User: What is the target, and where does the binder sit?

Reply: It is a helix-turn-helix transcriptional regulator from Bacteroidota, possibly just one domain of it. The binder, a nanobody, covers a patch of helices and adjoining loops. All structures and binding outcomes here are computer predictions, not measurements.

User: Here are the sequences, each numbered sequentially, with no antibody numbering scheme.

Target: MPVMLSAVVEAKKEELGVTQKGLASILGIGAPKLSQILNGKRDPDVGFLKSLHQKLGIDGNFILEKV

Starting nanobody: QVQLQESGGGLVQAGGSLRLSCAASGGISNIFMIAWFRQAPGKAREFAAGINLDVGRLDYEDSVKGRFTISRDNAKNTMYLQMNSLKPEDTAVYYCAAFSNERRPENEPLGLKVYWGKGTQVTVSS

What meets what at the outset?

Reply: The target offers hydrophobic L16, V18 and I26, charged K21 and K55, polar S25 and Q54, and a loop at G28 and I29. The nanobody uses all three CDR loops plus framework residues such as F37, F47 and D62. This design is the first baseline, and any design predicted to bind better takes over.

User: In CDR3, N101 grazes target Q54 and K55, and L112 rests on target L16. Do N101->T and L112->I together weaken or strengthen the association?

Reply: They are predicted to do neither, so the baseline stays. T101 remains marginal. I112 keeps target L16 and adds packing and a backbone hydrogen bond with target K55, to no evident benefit.

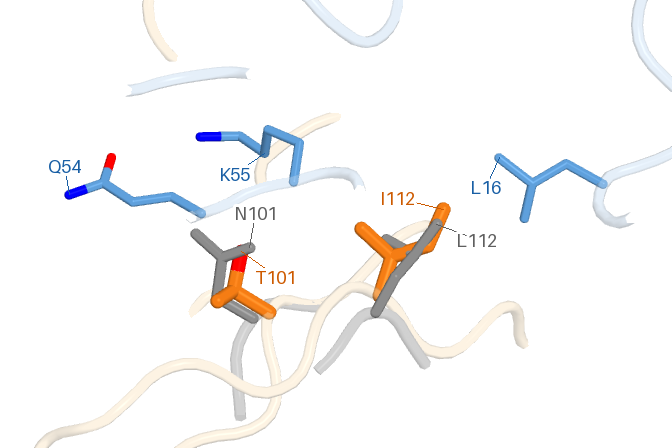
L112->I and N101->T beside target L16, Q54 and K55, with old side chains gray, new ones orange and target residues blue. The close-ups each come from a single predicted structure, whose polar contacts are dashed; some don't hold up in repeat predictions, and the text doesn't count them.

User: M33 in CDR1 lies against target S25 and I26, while E106 in CDR3 has no lasting contact. With M33->S and E106->G, is binding tighter or looser?

Reply: Neither; it is modelled as about the same, and the pair is dropped. S33 keeps only target I26, and G106 stays clear. Binder N52 loses a hydrogen bond, but F47 gains target S25, so neighbours may compensate for the smaller side chain.

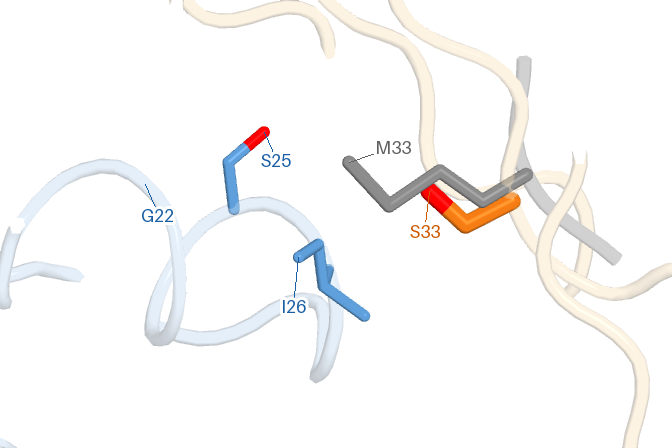
M33->S with target G22, S25 and I26.

User: L110 in CDR3 leans on target Q54. Rate L110->T: helps, hurts, or neutral?

Reply: Neutral in the prediction, so it is not kept. T110 only skims target H53, Q54 and G57, while binder N101 settles against Q54. This polar edge apparently does not need a leucine.

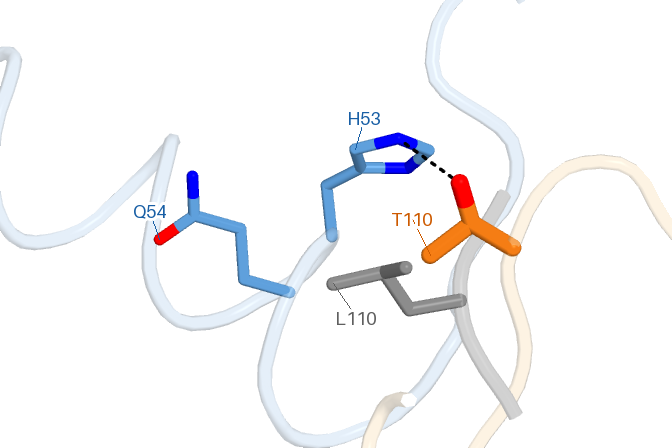
L110->T with target H53 and Q54.

User: V114 in CDR3 makes no steady contact with the target. Does V114->G tend to improve or spoil binding?

Reply: It is predicted to spoil it, and valine stays. The model cannot place this nanobody reliably. No lost contact explains that, though glycine might loosen the base of this version of CDR3.

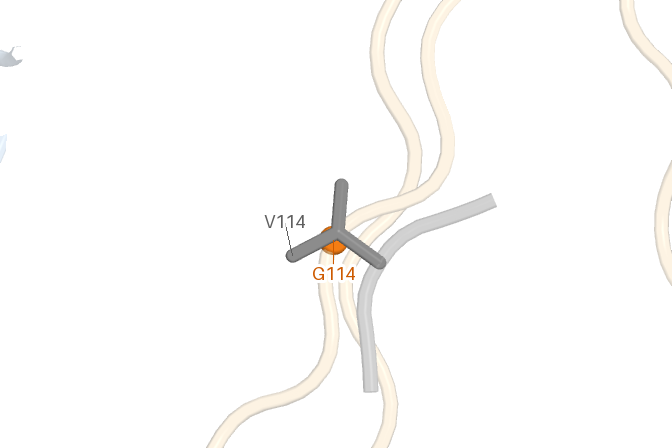
V114->G, with no target residue near enough to draw.

User: R57 in CDR2 lies against target I29 and hydrogen-bonds to its backbone, and E108 in CDR3 has no regular contact. What is the verdict on R57->L with E108->P: help, hindrance, or neither?

Reply: A predicted hindrance, with no dependable binding geometry, so both are discarded. Leucine cannot donate arginine's hydrogen bond, and proline restricts the backbone. Either could be responsible.

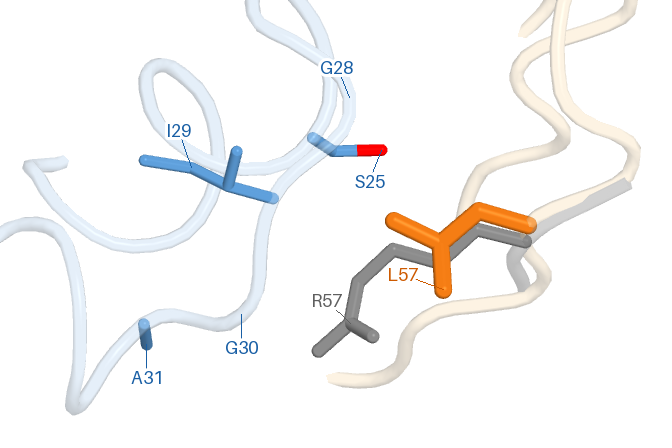
R57->L with target S25, G28, I29, G30 and A31.

User: Take M33->S, N101->T, R104->S and L110->T together. M33 touches target S25 and I26, N101 brushes target Q54 and K55, L110 meets that Q54, and R104 in CDR3 is free. Does binding improve on the baseline?

Reply: Yes, predicted binding improves, and this becomes the baseline. T101 hydrogen-bonds to the backbone of target Q54 and K55, and binder P109 meets Q54. S33 keeps target I26, T110 grazes target G57, and S104 stays free. Threonine's hydroxyl may now reach exposed backbone at the helix end, but no single mutation can take the credit.

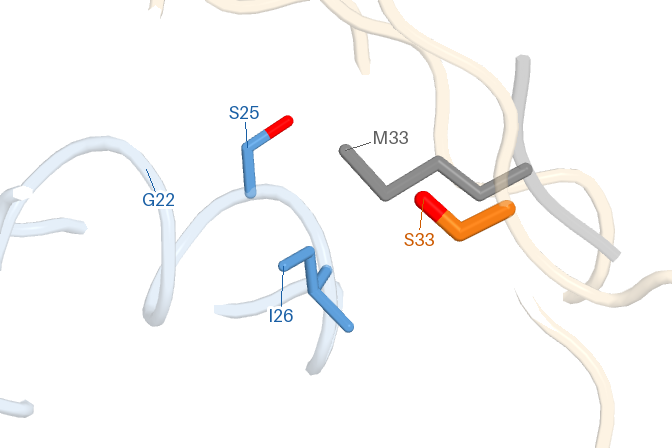
M33->S with target G22, S25 and I26.

User: L112 now sits against target L16 and L56. Does L112->I alone weaken or strengthen the association?

Reply: It strengthens it in the model and joins the baseline. I112 touches the same leucines, while binder F99 gains target L16 and E61 forms a salt bridge with target K21, although a few other contacts go. The branched shape may seat CDR3 better. Since it showed no gain in the earlier pairing, the benefit probably depends on its surroundings.

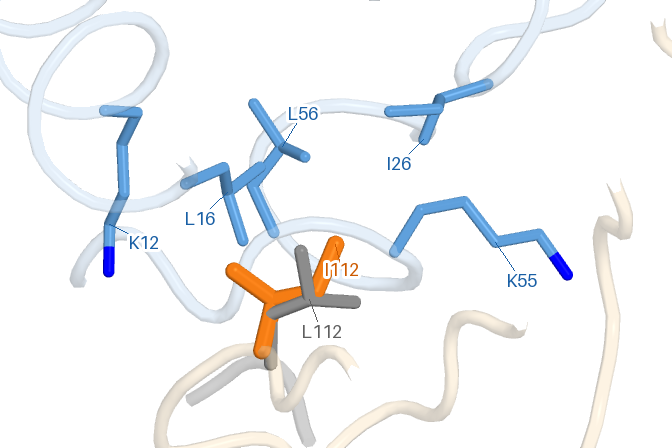
L112->I with target K12, L16, I26, K55 and L56.

User: In CDR2, G50 grazes target S25 and D54 pairs with target K55. In CDR3, T101 bonds to the target backbone and G111 skims target K12, K55, L56 and G57. Is binding tighter or looser with G50->Q, D54->Y, T101->Q and G111->F?

Reply: Far looser by prediction, with no trustworthy arrangement, so none is kept. The set removes a salt bridge, replaces a hydrogen-bonding threonine and adds bulk at two glycines close to the target. These effects cannot be separated.

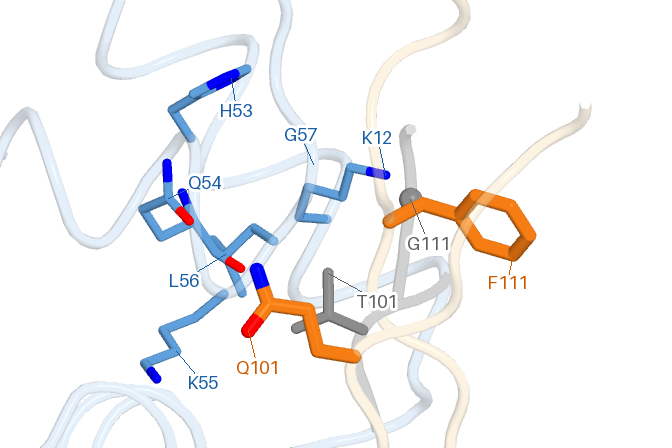
T101->Q and G111->F overlaid on the baseline's pose, with target K12, H53, Q54, K55, L56 and G57.

User: N107 in CDR3 has no persistent target contact. Does N107->G help, hurt, or come out neutral?

Reply: The prediction is neutral, and the baseline stands. G107 also stays off the target, though binder E108 reaches target H53. This side chain seems to contribute little.

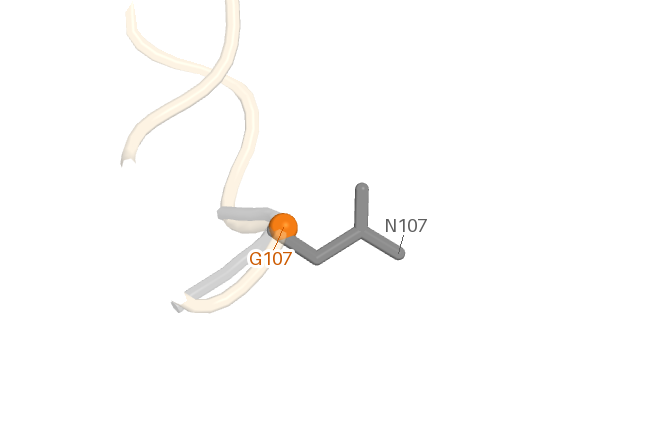
N107->G, with no target residue within drawing range.

User: R57 now lies along target G28 and I29, and R103 in CDR3 just brushes target Q54. Do R57->H and R103->S improve or spoil binding?

Reply: They are expected to spoil it badly and are dropped. No reliable complex emerges. Histidine may be too short to follow the target loop, but the loss of R103 could matter too.

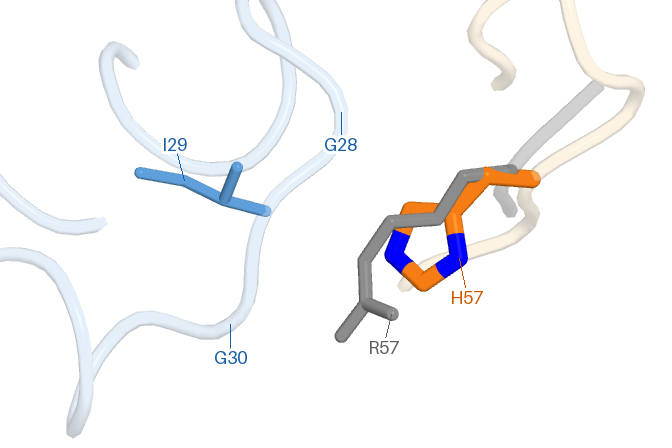
R57->H with target G28, I29 and G30.

User: G50 makes only glancing contact with target S25. Is G50->Y a help, a hindrance, or neither?

Reply: A large predicted hindrance, so glycine stays. The model finds no convincing placement. There is probably no room for a side chain this big against the target helix, which also fits the design containing Q50.

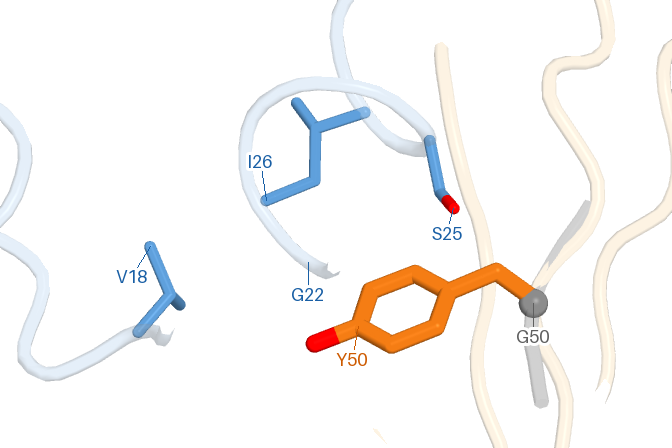
G50->Y with target V18, G22, S25 and I26.

User: F99 in CDR3 nestles among target L16, V18 and I26. Does F99->W improve on the baseline?

Reply: No, predicted binding declines, and phenylalanine remains. W99 retains only target I26. Binder V114 loses its contact with target L16, and E61 its salt bridge. The larger ring probably fits this hydrophobic patch poorly and shifts its neighbours.

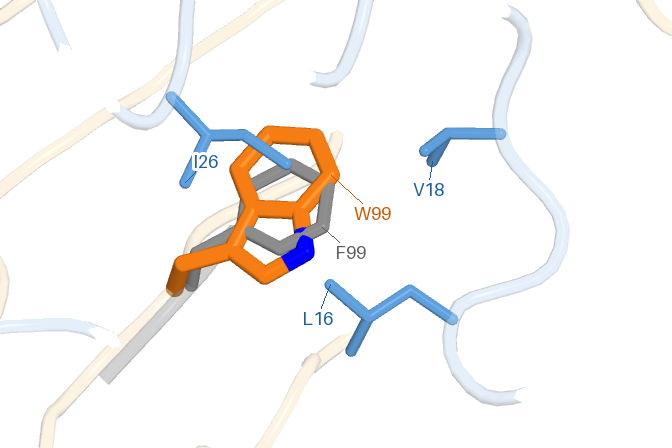
F99->W with target L16, V18 and I26.

User: S33 now only lightly touches target S25 and I26. Does S33->E weaken or strengthen the association?

Reply: It weakens it in the model and is not adopted. E33 contacts both residues and hydrogen-bonds to target S25, but binder E61 loses target K21. Uncharged methionine and serine are both tolerated here, so burying a charge may cost more than the new bond returns.

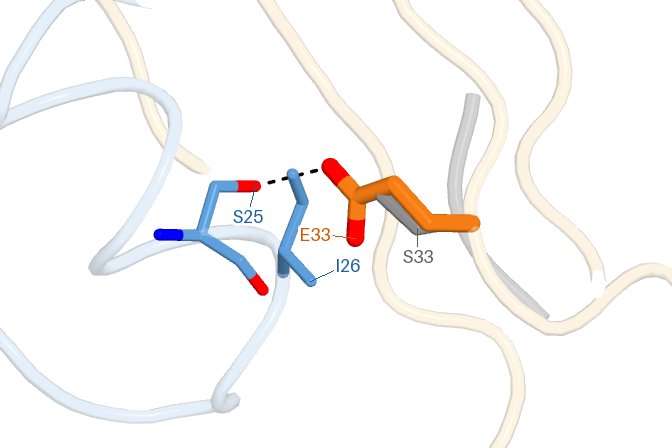
S33->E with target S25 and I26.

User: With R57 against target G28 and I29, does R57->Y alone bind more tightly or more loosely?

Reply: More loosely, as computed, so arginine stays. Y57 keeps target G28 but loses I29. Binder D59 gains a salt bridge to target K21, while E61 and D62 lose theirs and F32 leaves target I26. Arginine's long, flexible chain seems to suit this loop, consistent with the leucine and histidine designs.

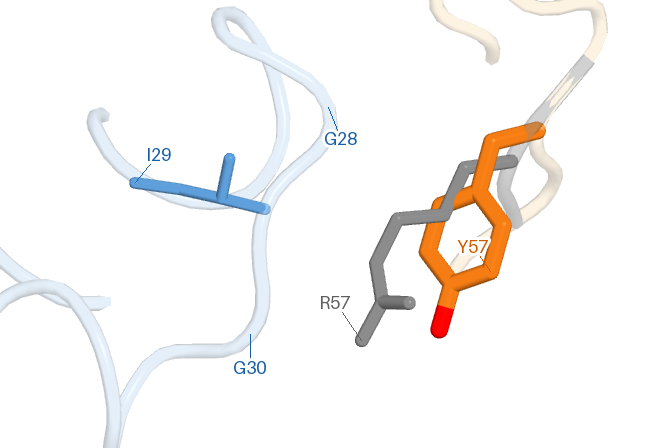
R57->Y with target G28, I29 and G30.

User: I112 contacts target L16 and L56. Rate I112->M: helps, hurts, or neutral?

Reply: It hurts greatly in the prediction, leaving the baseline unchanged. M112 reaches both leucines, yet binder F99 loses target V18, T101 its bond to target K55, and F47 its contact with target K21. An unbranched, flexible chain may brace this region less well than leucine or isoleucine.

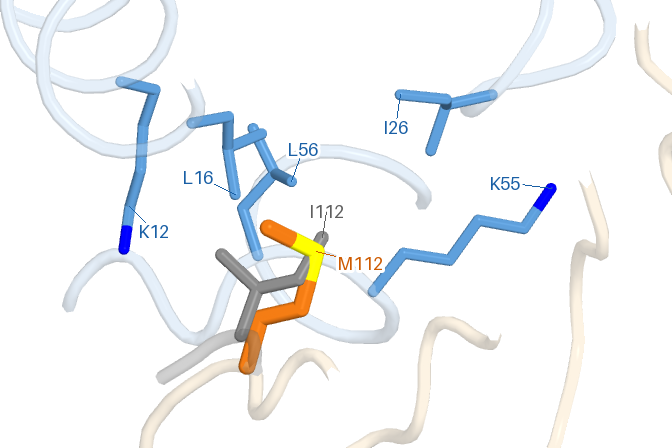
I112->M with target K12, L16, I26, K55 and L56.

User: G56 in CDR2 has no steady contact, and E108 grazes target H53. Do G56->S and E108->T improve or spoil binding?

Reply: They are predicted to improve it, and both enter the baseline. S56 stays off the target and T108 still grazes target H53. Binder D54 now also lies against target K55, while D59 leaves target S25. These small shifts neither explain the gain nor show which mutation matters.

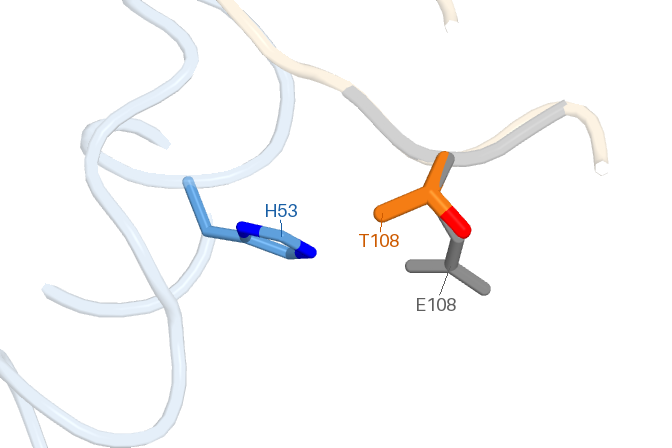
E108->T with target H53.

User: R103 skims target Q54, and E106 remains clear of the target. What is the verdict on R103->Y with E106->G?

Reply: A severe predicted hindrance, so neither is kept. Y103 still skims target Q54 and G106 stays clear, while binder D54 loses its packing on target K55. That hardly explains so large a drop. G106 appeared earlier in a neutral pair, which casts suspicion on replacing R103 without proving it.

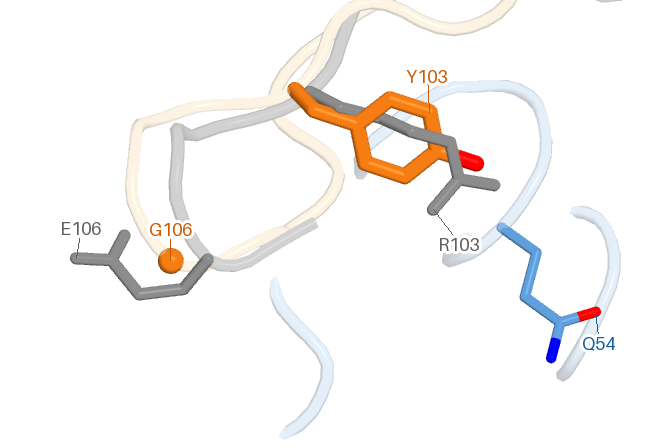
R103->Y and E106->G with target Q54.

User: In the current baseline, V114 rests on target L16. Does V114->G improve binding?

Reply: Yes, predicted binding improves, and the mutation is kept. G114 hardly touches target L16, while binder S33 regains target I26. The same mutation hurt the starting design, so perhaps the altered CDR3 can now use the extra room or flexibility. The contacts do not settle it.

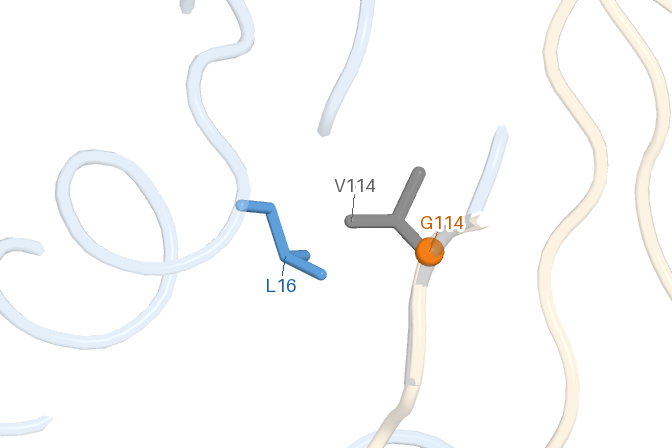
V114->G with target L16.

User: Which design is best overall?

Reply: That last one, carrying M33->S, G56->S, N101->T, R104->S, E108->T, L110->T, L112->I and V114->G. It is predicted to bind far better than the start, with a confidently modelled interface.

Its sequence: QVQLQESGGGLVQAGGSLRLSCAASGGISNIFSIAWFRQAPGKAREFAAGINLDVSRLDYEDSVKGRFTISRDNAKNTMYLQMNSLKPEDTAVYYCAAFSTERSPENTPTGIKGYWGKGTQVTVSS

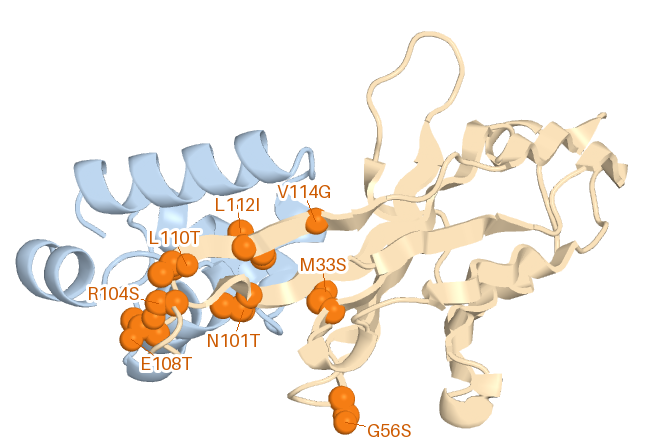
The whole final complex, with the target pale blue, the binder pale orange and side chains that differ from the start as orange spheres.

User: What does this target want from a binder?

Reply: The predictions favor well-fitted hydrophobic side chains on target L16, V18, I26 and L56: phenylalanine at binder 99 and branched isoleucine at 112, supported by F32, F37 and W116. Binder F47 covers the helix around target G22.

Around that core, they favor acidic partners for the target's lysines, with binder E61 and D62 at K21 and D54 at K55. Exposed target backbone takes hydrogen bonds from binder T101 at Q54 and K55, N52 at S25 and I26, and R45 at G17. Binder 57 does best as arginine along target G28 and I29.

They disfavor bulk at binder 50, tryptophan at 99, methionine at 112 and glutamate at 33, and suggest caution in replacing R103. Isoleucine at 112 and glycine at 114 are favored only once other mutations are in place, so each needs judging in the design that will carry it.